# Nanobody replacements against segregation and condensation protein B

The target is segregation and condensation protein B from Oscillospiraceae.

Target sequence: MEKHEIEAMLEAVLFAHGDPVGADRLAAALELPESLVADALAALQKKYAAPGSGLTLLQLGGHWQLATKNEYGPWVRRALETRRAAPLSNAALETLTVIAYNQPVSRAFIEQVRGVDSSSSVSGLLEKGLIEEAGRLDLPGRPVSFRTTDHFLRVFGLSSLDDLPPIHGPIHGEEEAGKEGEP

Starting nanobody, numbered sequentially: QVQLVESGGGLVQAGGSLRLSCAASGRFFVLYTMGWFRQAPGKEREIVGAIQINRNNTYYADSVRGRVTISRDYAQNTVYLQMNSLKPEDTAVYYCAAVVGLGGDWSDLEDEIDYWGQGTQVTVSS

Co-folded model of the target and the binder:
């Protein structure tokens, strides 16, 4: 199979899917090795980065998504008659940051770090698609845990969670806070 | 609620330098895109420049390119605007601004701003 054919197949699948798609799922669908698909995705991404394309190919961890370039946002929003989403409240932003730097975490953990009830901020972040349930923790009560999503990566312009800058202070759990504050 | 507090404004002679600061409240500074805007008397507010805090990615308007530098300090939750070779045309109220996330296109950033500071006056005398 020719390189340009692989790229065309990936483009078609990414366009039709619309949401982030795992490289493993793309490789399975094309019946190709993941390494070959990864190379083709990187080549396709570089192709879209060139001037003259209104599209970009985003990498969001192990997932990929075809999207419009941010610089064309004003025209896209006008044509689609869409509004900007409301900004995150301070409570939602705090909750999101605690999750981003400590995930997977329970609501109890979030409330311990924040010192306040976080049920409404967690619910709001779930509705916005910025976080998702990440299974249950092996603790008494088996509480639901949360993690950030591909949408979180996209909104904050990250390719992976490794791109998060270091942060100090009381945003981490007690174990991390003790380590950072150790005299 | 995020609060933004500008400081460092004042009177400066033409050709001089000035450093503005914007302290952001809260613990989540790293998730912001922050910008500096200015409004001269009788003119529309315009972008001066912006920075994506988590990437240290910066943008500067053509009118100030080469004369200003935006930087950030994670420990102080602060963004700085260093202005050099100041001209009387730079006289304006300077506003710090923030949006959660990347925002949109740099040229459309003002329409996406979630939080505005109160502004600090910069006056450049001839």

All structures and outcomes here are computed predictions, not measurements, and real binding may differ.

## Design 1: I53P

Should I53P be made, recognition of the target is predicted to improve greatly. With Ile53 in CDR2, the starting nanobody cannot be placed reliably on the target. With Pro53 it can, although the proline only grazes target Phe156 and Pro165. So little contact hardly explains the gain, and proline may instead favor a loop shape that fits. I53P is carried forward.

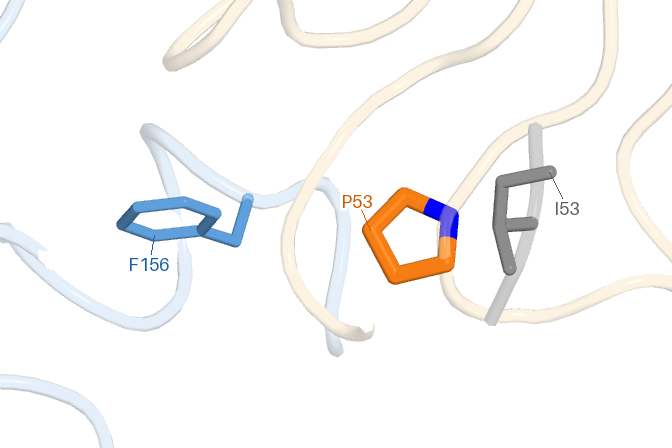
I53P near target Phe156, with the old side chain in gray, the new one in orange and the target in blue. Each close-up shows one of several predicted models, with close polar atoms joined by dashes; only those that persist from model to model count as bonds in the text.

## Design 2: F28D

For the F28D variant, modelled binding is worse than for the best design so far. Phe28 in CDR1 lies against target Glu94, Thr97, Val98 and Ile171, whereas Asp28 merely brushes His168 and Ile171. A small, charged side chain probably cannot cover this partly nonpolar patch. Binder Arg27 also loses its hydrogen bond to the target's Val113 backbone, and new contacts at target Asn90 and Val155 do not compensate. Phe28 stays.

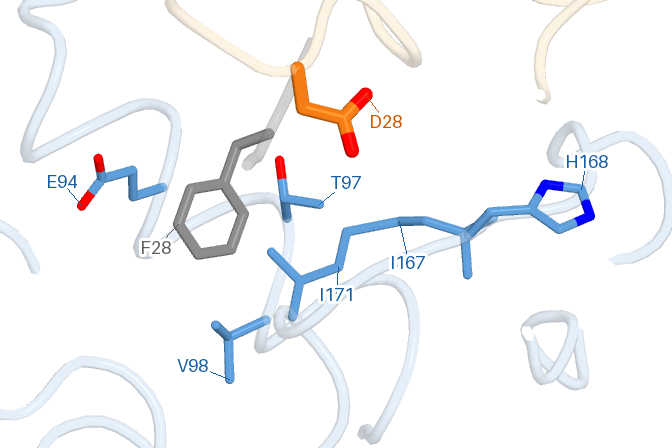
F28D with target Glu94, Thr97, Val98, His168 and Ile171.

## Design 3: S107G

Bottom line on S107G: predicted binding is essentially unaffected. Ser107 in CDR3 makes only glancing contact with target Glu71 and Pro74, and glycine makes none that lasts. The serine hydroxyl seems to contribute little, and the replacement is not kept.

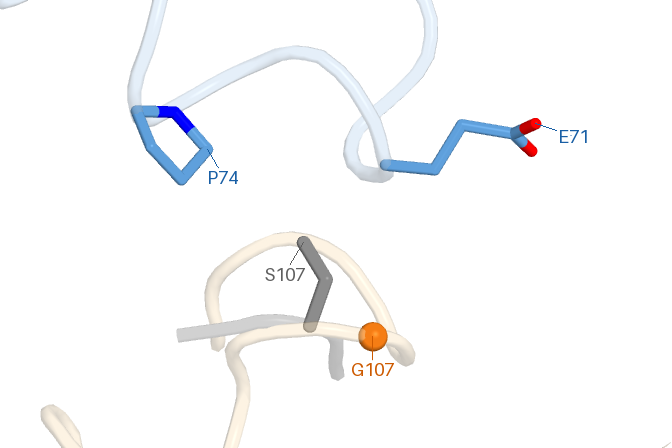
S107G with target Glu71 and Pro74.

## Design 4: D105S

The expected effect of D105S is that binding gets stronger. Asp105 in CDR3 rests on target Pro74 and forms salt bridges with Arg77 and Arg84. Ser105 gives these up and sits against target Glu71. Elsewhere, binder Leu31, Asn54 and Arg55 gain packing on target Leu96, Asp163 and Pro165, respectively. Removing the negative charge may let the nanobody seat itself better, which would outweigh the lost salt bridges. D105S joins I53P in the best design so far.

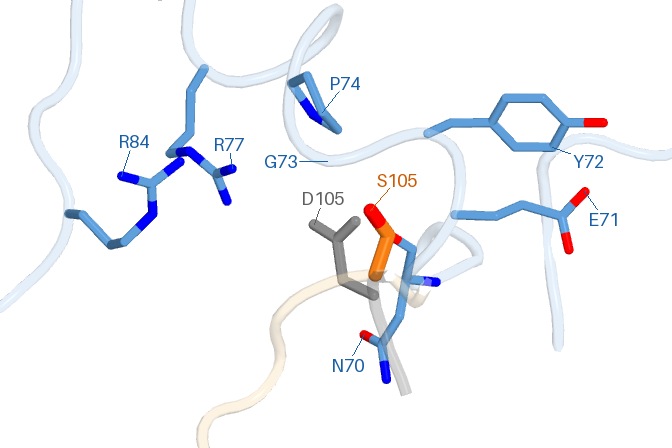
D105S with target Glu71, Pro74, Arg77 and Arg84.

## Design 5: D108E

Should D108E be made, recognition is predicted to stay about the same. Asp108 in CDR3 has no consistent partner, while the longer Glu108 reaches target Pro74 and forms salt bridges with Arg77 and Arg84. Binder Asn57 adds a hydrogen bond to the target's Gly157 backbone. However, binder Val30 and Tyr74 come off target Ile167, and binder Arg55 comes off target Pro165. The gains and losses appear to cancel, and Asp108 stays.

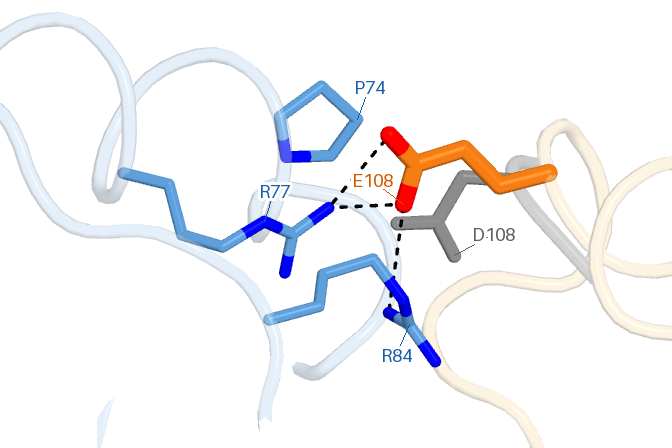
D108E with target Pro74, Arg77 and Arg84.

## Design 6: D114Y

For the D114Y variant, the interface is predicted to bind worse. Asp114 in CDR3 leans on target Pro87. Tyrosine keeps that contact, packs against target Leu88 and hydrogen-bonds to its backbone, and other binder residues pick up target Arg84 and His168. Yet binder Asn54, Arg55 and Tyr74 lose their packing on target Asp163, Pro165 and Ile167. The larger ring may gain its local fit by shifting the nanobody off a more valuable surface. It is not kept.

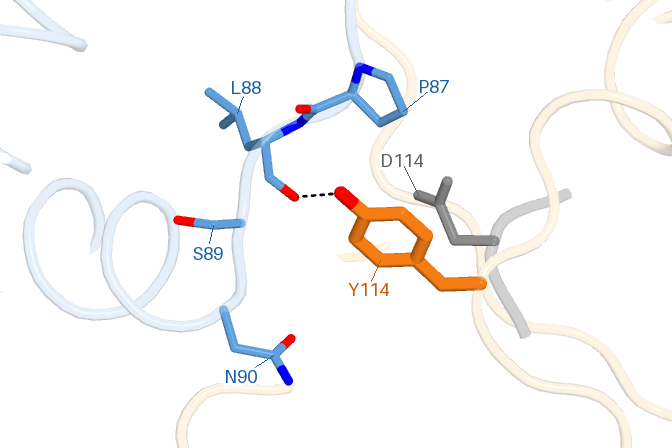
D114Y with target Pro87, Leu88, Ser89 and Asn90.

## Design 7: G104L

Bottom line on G104L: poorer predicted binding. Gly104 in CDR3 just reaches target Asn70, and leucine finds no stable partner. Binder Arg27 loses its hydrogen bond to target Val113, while binder Arg55 and Tyr74 slip off target Pro165 and Ile167. The loop may need glycine's small size or backbone freedom, and Gly104 stays.

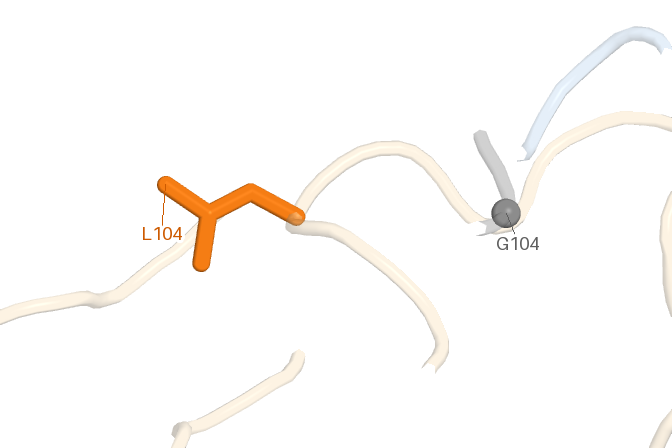
G104L with the old binder laid onto the new pose, where no target residue is near enough to draw.

## Design 8: P53L

The expected effect of P53L is that binding gets neither stronger nor weaker. In the best design so far, Pro53 packs against target Phe156, whereas Leu53 only skims target Pro165. Binder Asn54 and Arg55 trade their contacts with target Asp163 and Pro165 for hydrogen bonds to the backbone of Phe156 and Gly157, plus packing on Leu158.

Proline is therefore not the only workable residue here. The original problem may have been isoleucine, which branches next to the backbone and could distort the loop. Pro53 is retained.

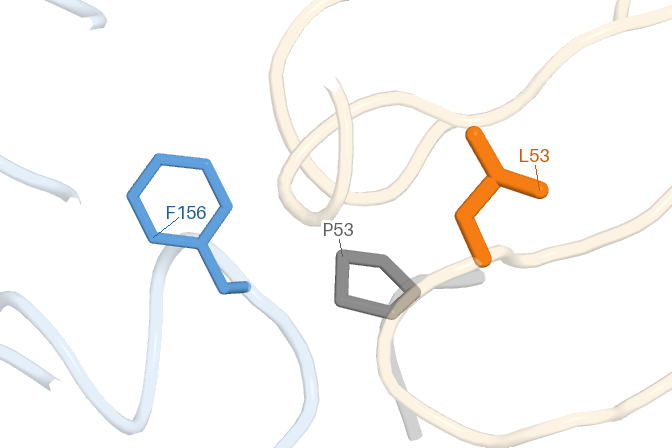
P53L with target Phe156.

## Design 9: R55P

Should R55P be made, recognition is expected to improve. Arginine and proline at this CDR2 position both pack against target Pro165, and the only other change is that binder Asp114 loosens from target Pro87. The contacts do not explain the gain. Possibly a rigid ring makes the same contact at less cost than a long, flexible side chain. R55P is carried forward with I53P/D105S.

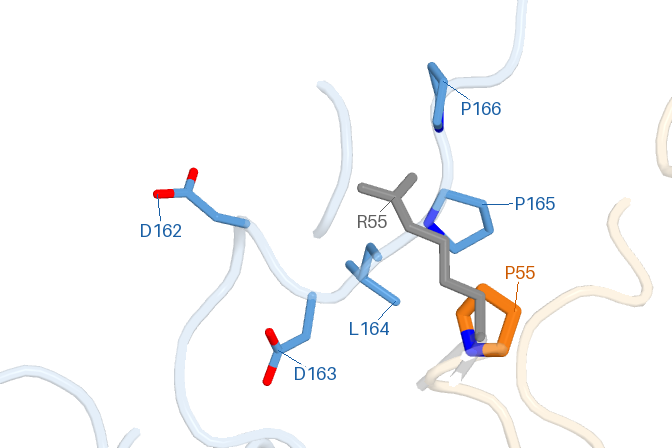
R55P with target Asp163, Leu164, Pro165 and Pro166.

## Design 10: D114Y

For the D114Y variant, now built with Pro55 present, modelled binding is far worse. Asp114 has only marginal contact with target Pro87, while tyrosine packs against it and again hydrogen-bonds to the Leu88 backbone. Meanwhile binder Asn54, Pro55 and Leu102 lose target Asp163, Pro165 and Phe156, respectively. In both backgrounds, added contact at position 114 comes with lost CDR2 packing, which suggests that the two compete. Asp114 stays.

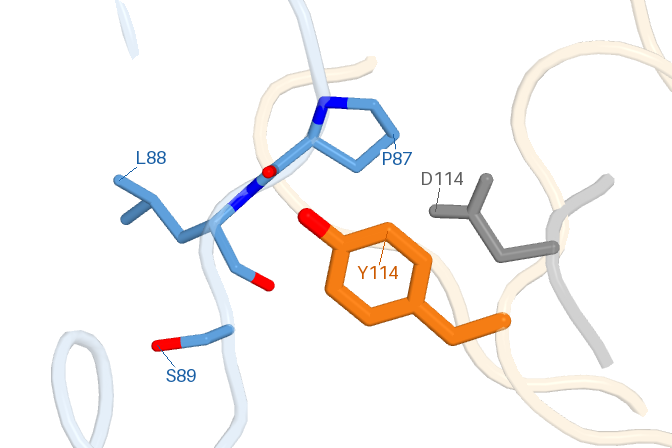
D114Y with target Pro87, Leu88 and Ser89.

## Design 11: N54D

Bottom line on N54D: little change in computed binding. Asn54 in CDR2 lies against target Asp163, and so does the similarly shaped Asp54, although this brings negative charges close together. Binder Asp114 also regains its packing on target Pro87. Any repulsion seems mild or offset, and Asn54 is retained.

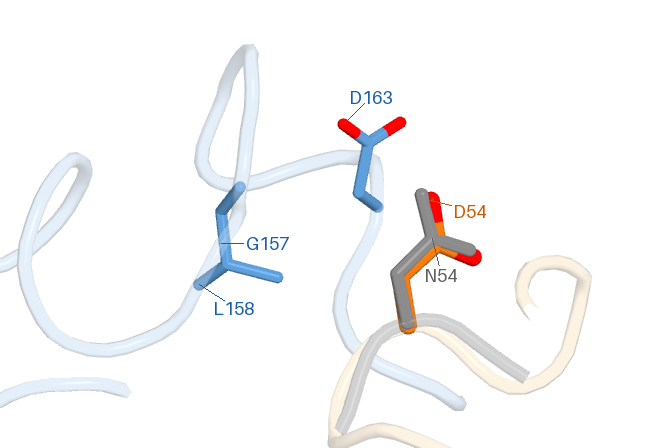
N54D with target Gly157, Leu158 and Asp163.

## Design 12: L31G

The expected effect of L31G is that binding gets much weaker. Leu31 in CDR1 nestles among target Leu96, Thr97, Phe152 and Phe156. With glycine there, the nanobody no longer has a reliable predicted placement. Leucine probably anchors the interface by filling this largely hydrophobic site, and glycine may also loosen the loop. Leu31 stays.

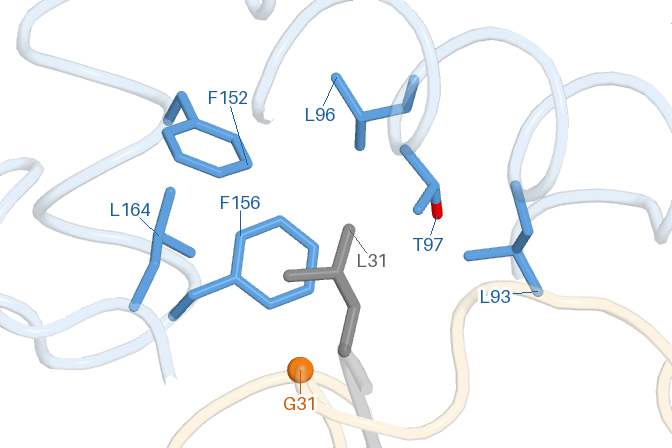
L31G with target Leu93, Leu96, Thr97, Phe152 and Phe156.

## Design 13: F28L

Should F28L be made, recognition is predicted to deteriorate sharply. Phe28 now spans target Glu94, Thr97, Val98, Val113 and Ile171, and leucine fails to reach Val98 and Val113. Hydrogen bonds from binder Arg27 and Tyr32 to target Val113 and Asn90 disappear, as does binder Pro55's packing on target Pro165. New packing on target Leu93 and Val155 does not make up for it. Together with F28D, this suggests that the site needs the breadth of an aromatic ring as well as a nonpolar surface. Phe28 stays.

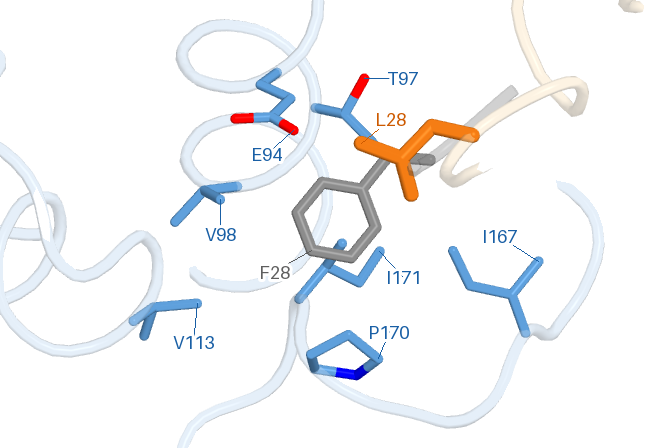
F28L with target Glu94, Thr97, Val98, Val113 and Ile171.

## Design 14: D108N

For the D108N variant, the interface is predicted to bind much as before. Light contact with target Pro74 and Trp75 gives way to equally light contact with Glu71, and binder Arg27 adds a hydrogen bond to the target's Arg114 backbone. Since glutamate was also neutral, position 108 seems tolerant of modest changes in length or charge. The replacement is not kept.

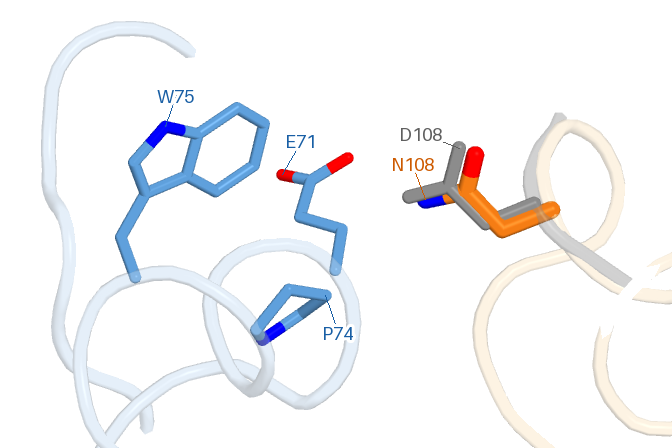
D108N with target Glu71, Pro74 and Trp75.

## Design 15: P55M

Bottom line on P55M: much poorer predicted binding. Pro55 sits against target Pro165, which methionine scarcely meets. Binder Tyr32 loses its hydrogen bond to target Asn90, and binder Leu102 leaves target Phe156. New contacts with target Pro74, Arg84 and Ser89 do not rescue the design. Both arginine and methionine trail proline, which supports the idea that this position benefits from a compact, constrained residue. Pro55 stays.

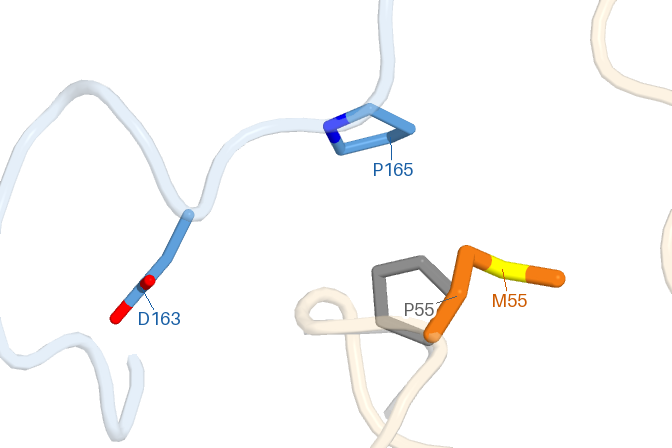
P55M with target Asp163 and Pro165.

## Design 16: S105K

The expected effect of S105K is that binding stays roughly level. Lysine rests against target Glu71 as serine does, without forming a salt bridge. The earlier gain at this position therefore probably comes from removing aspartate, with no special need for serine. Ser105 is retained.

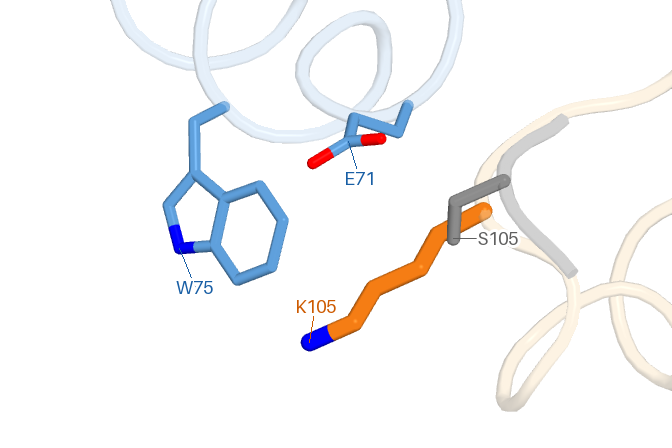
S105K with target Glu71 and Trp75.

## The final design: I53P/R55P/D105S

The best design overall is design 9, which carries I53P/R55P/D105S. It has a confidently modelled interface and is predicted to bind far better than the starting nanobody.

Final sequence: QVQLVESGGGLVQAGGSLRLSCAASGRFFVLYTMGWFRQAPGKEREIVGAIQPNPNNTYYADSVRGRVTISRDYAQNTVYLQMNSLKPEDTAVYYCAAVVGLGGSWSDLEDEIDYWGQGTQVTVSS

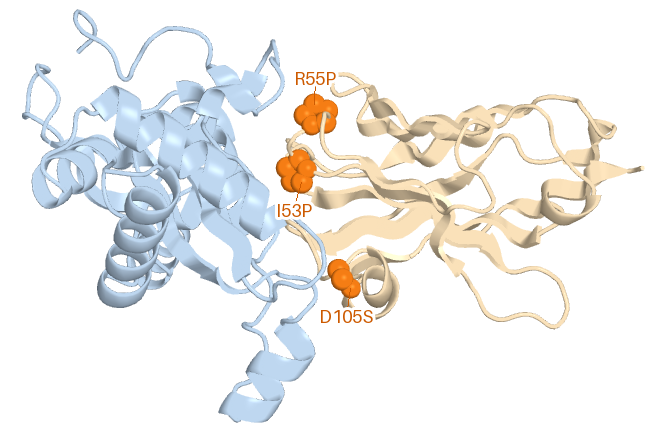
The whole final complex, with the target in pale blue, the binder in pale orange and the side chains changed by I53P/R55P/D105S as orange spheres.

## What this target wants from a binder

The predictions favor a hydrophobic core built on CDR1. Binder position 28 wants an aromatic ring across target Thr97, Val98, Val113 and Ile171, and position 31 wants a leucine-like side chain among target Leu96, Phe152 and Phe156. Binder Arg27 and Tyr32 add hydrogen bonds, while Val30, Val100, Leu102 and framework Tyr74 extend the packing, although none of these is tested directly.

In CDR2, the favored arrangement is proline at 55 against target Pro165, with proline or leucine rather than isoleucine at 53. Position 54 accepts asparagine or aspartate. In CDR3, the predictions prefer glycine to leucine at 104, serine or lysine to aspartate at 105, and aspartate to tyrosine at 114. Positions 107 and 108 tolerate the small changes tried.

The predictions argue against shrinking the CDR1 anchors, putting a long, flexible side chain at 55, or adding CDR3 bulk that costs packing along target Asp163 to Ile167. They also give little reason to chase salt bridges. Binder Glu112 pairs with target Arg77 and Arg84 in the final design, but reaching those arginines from 105 or 108 brings no predicted advantage.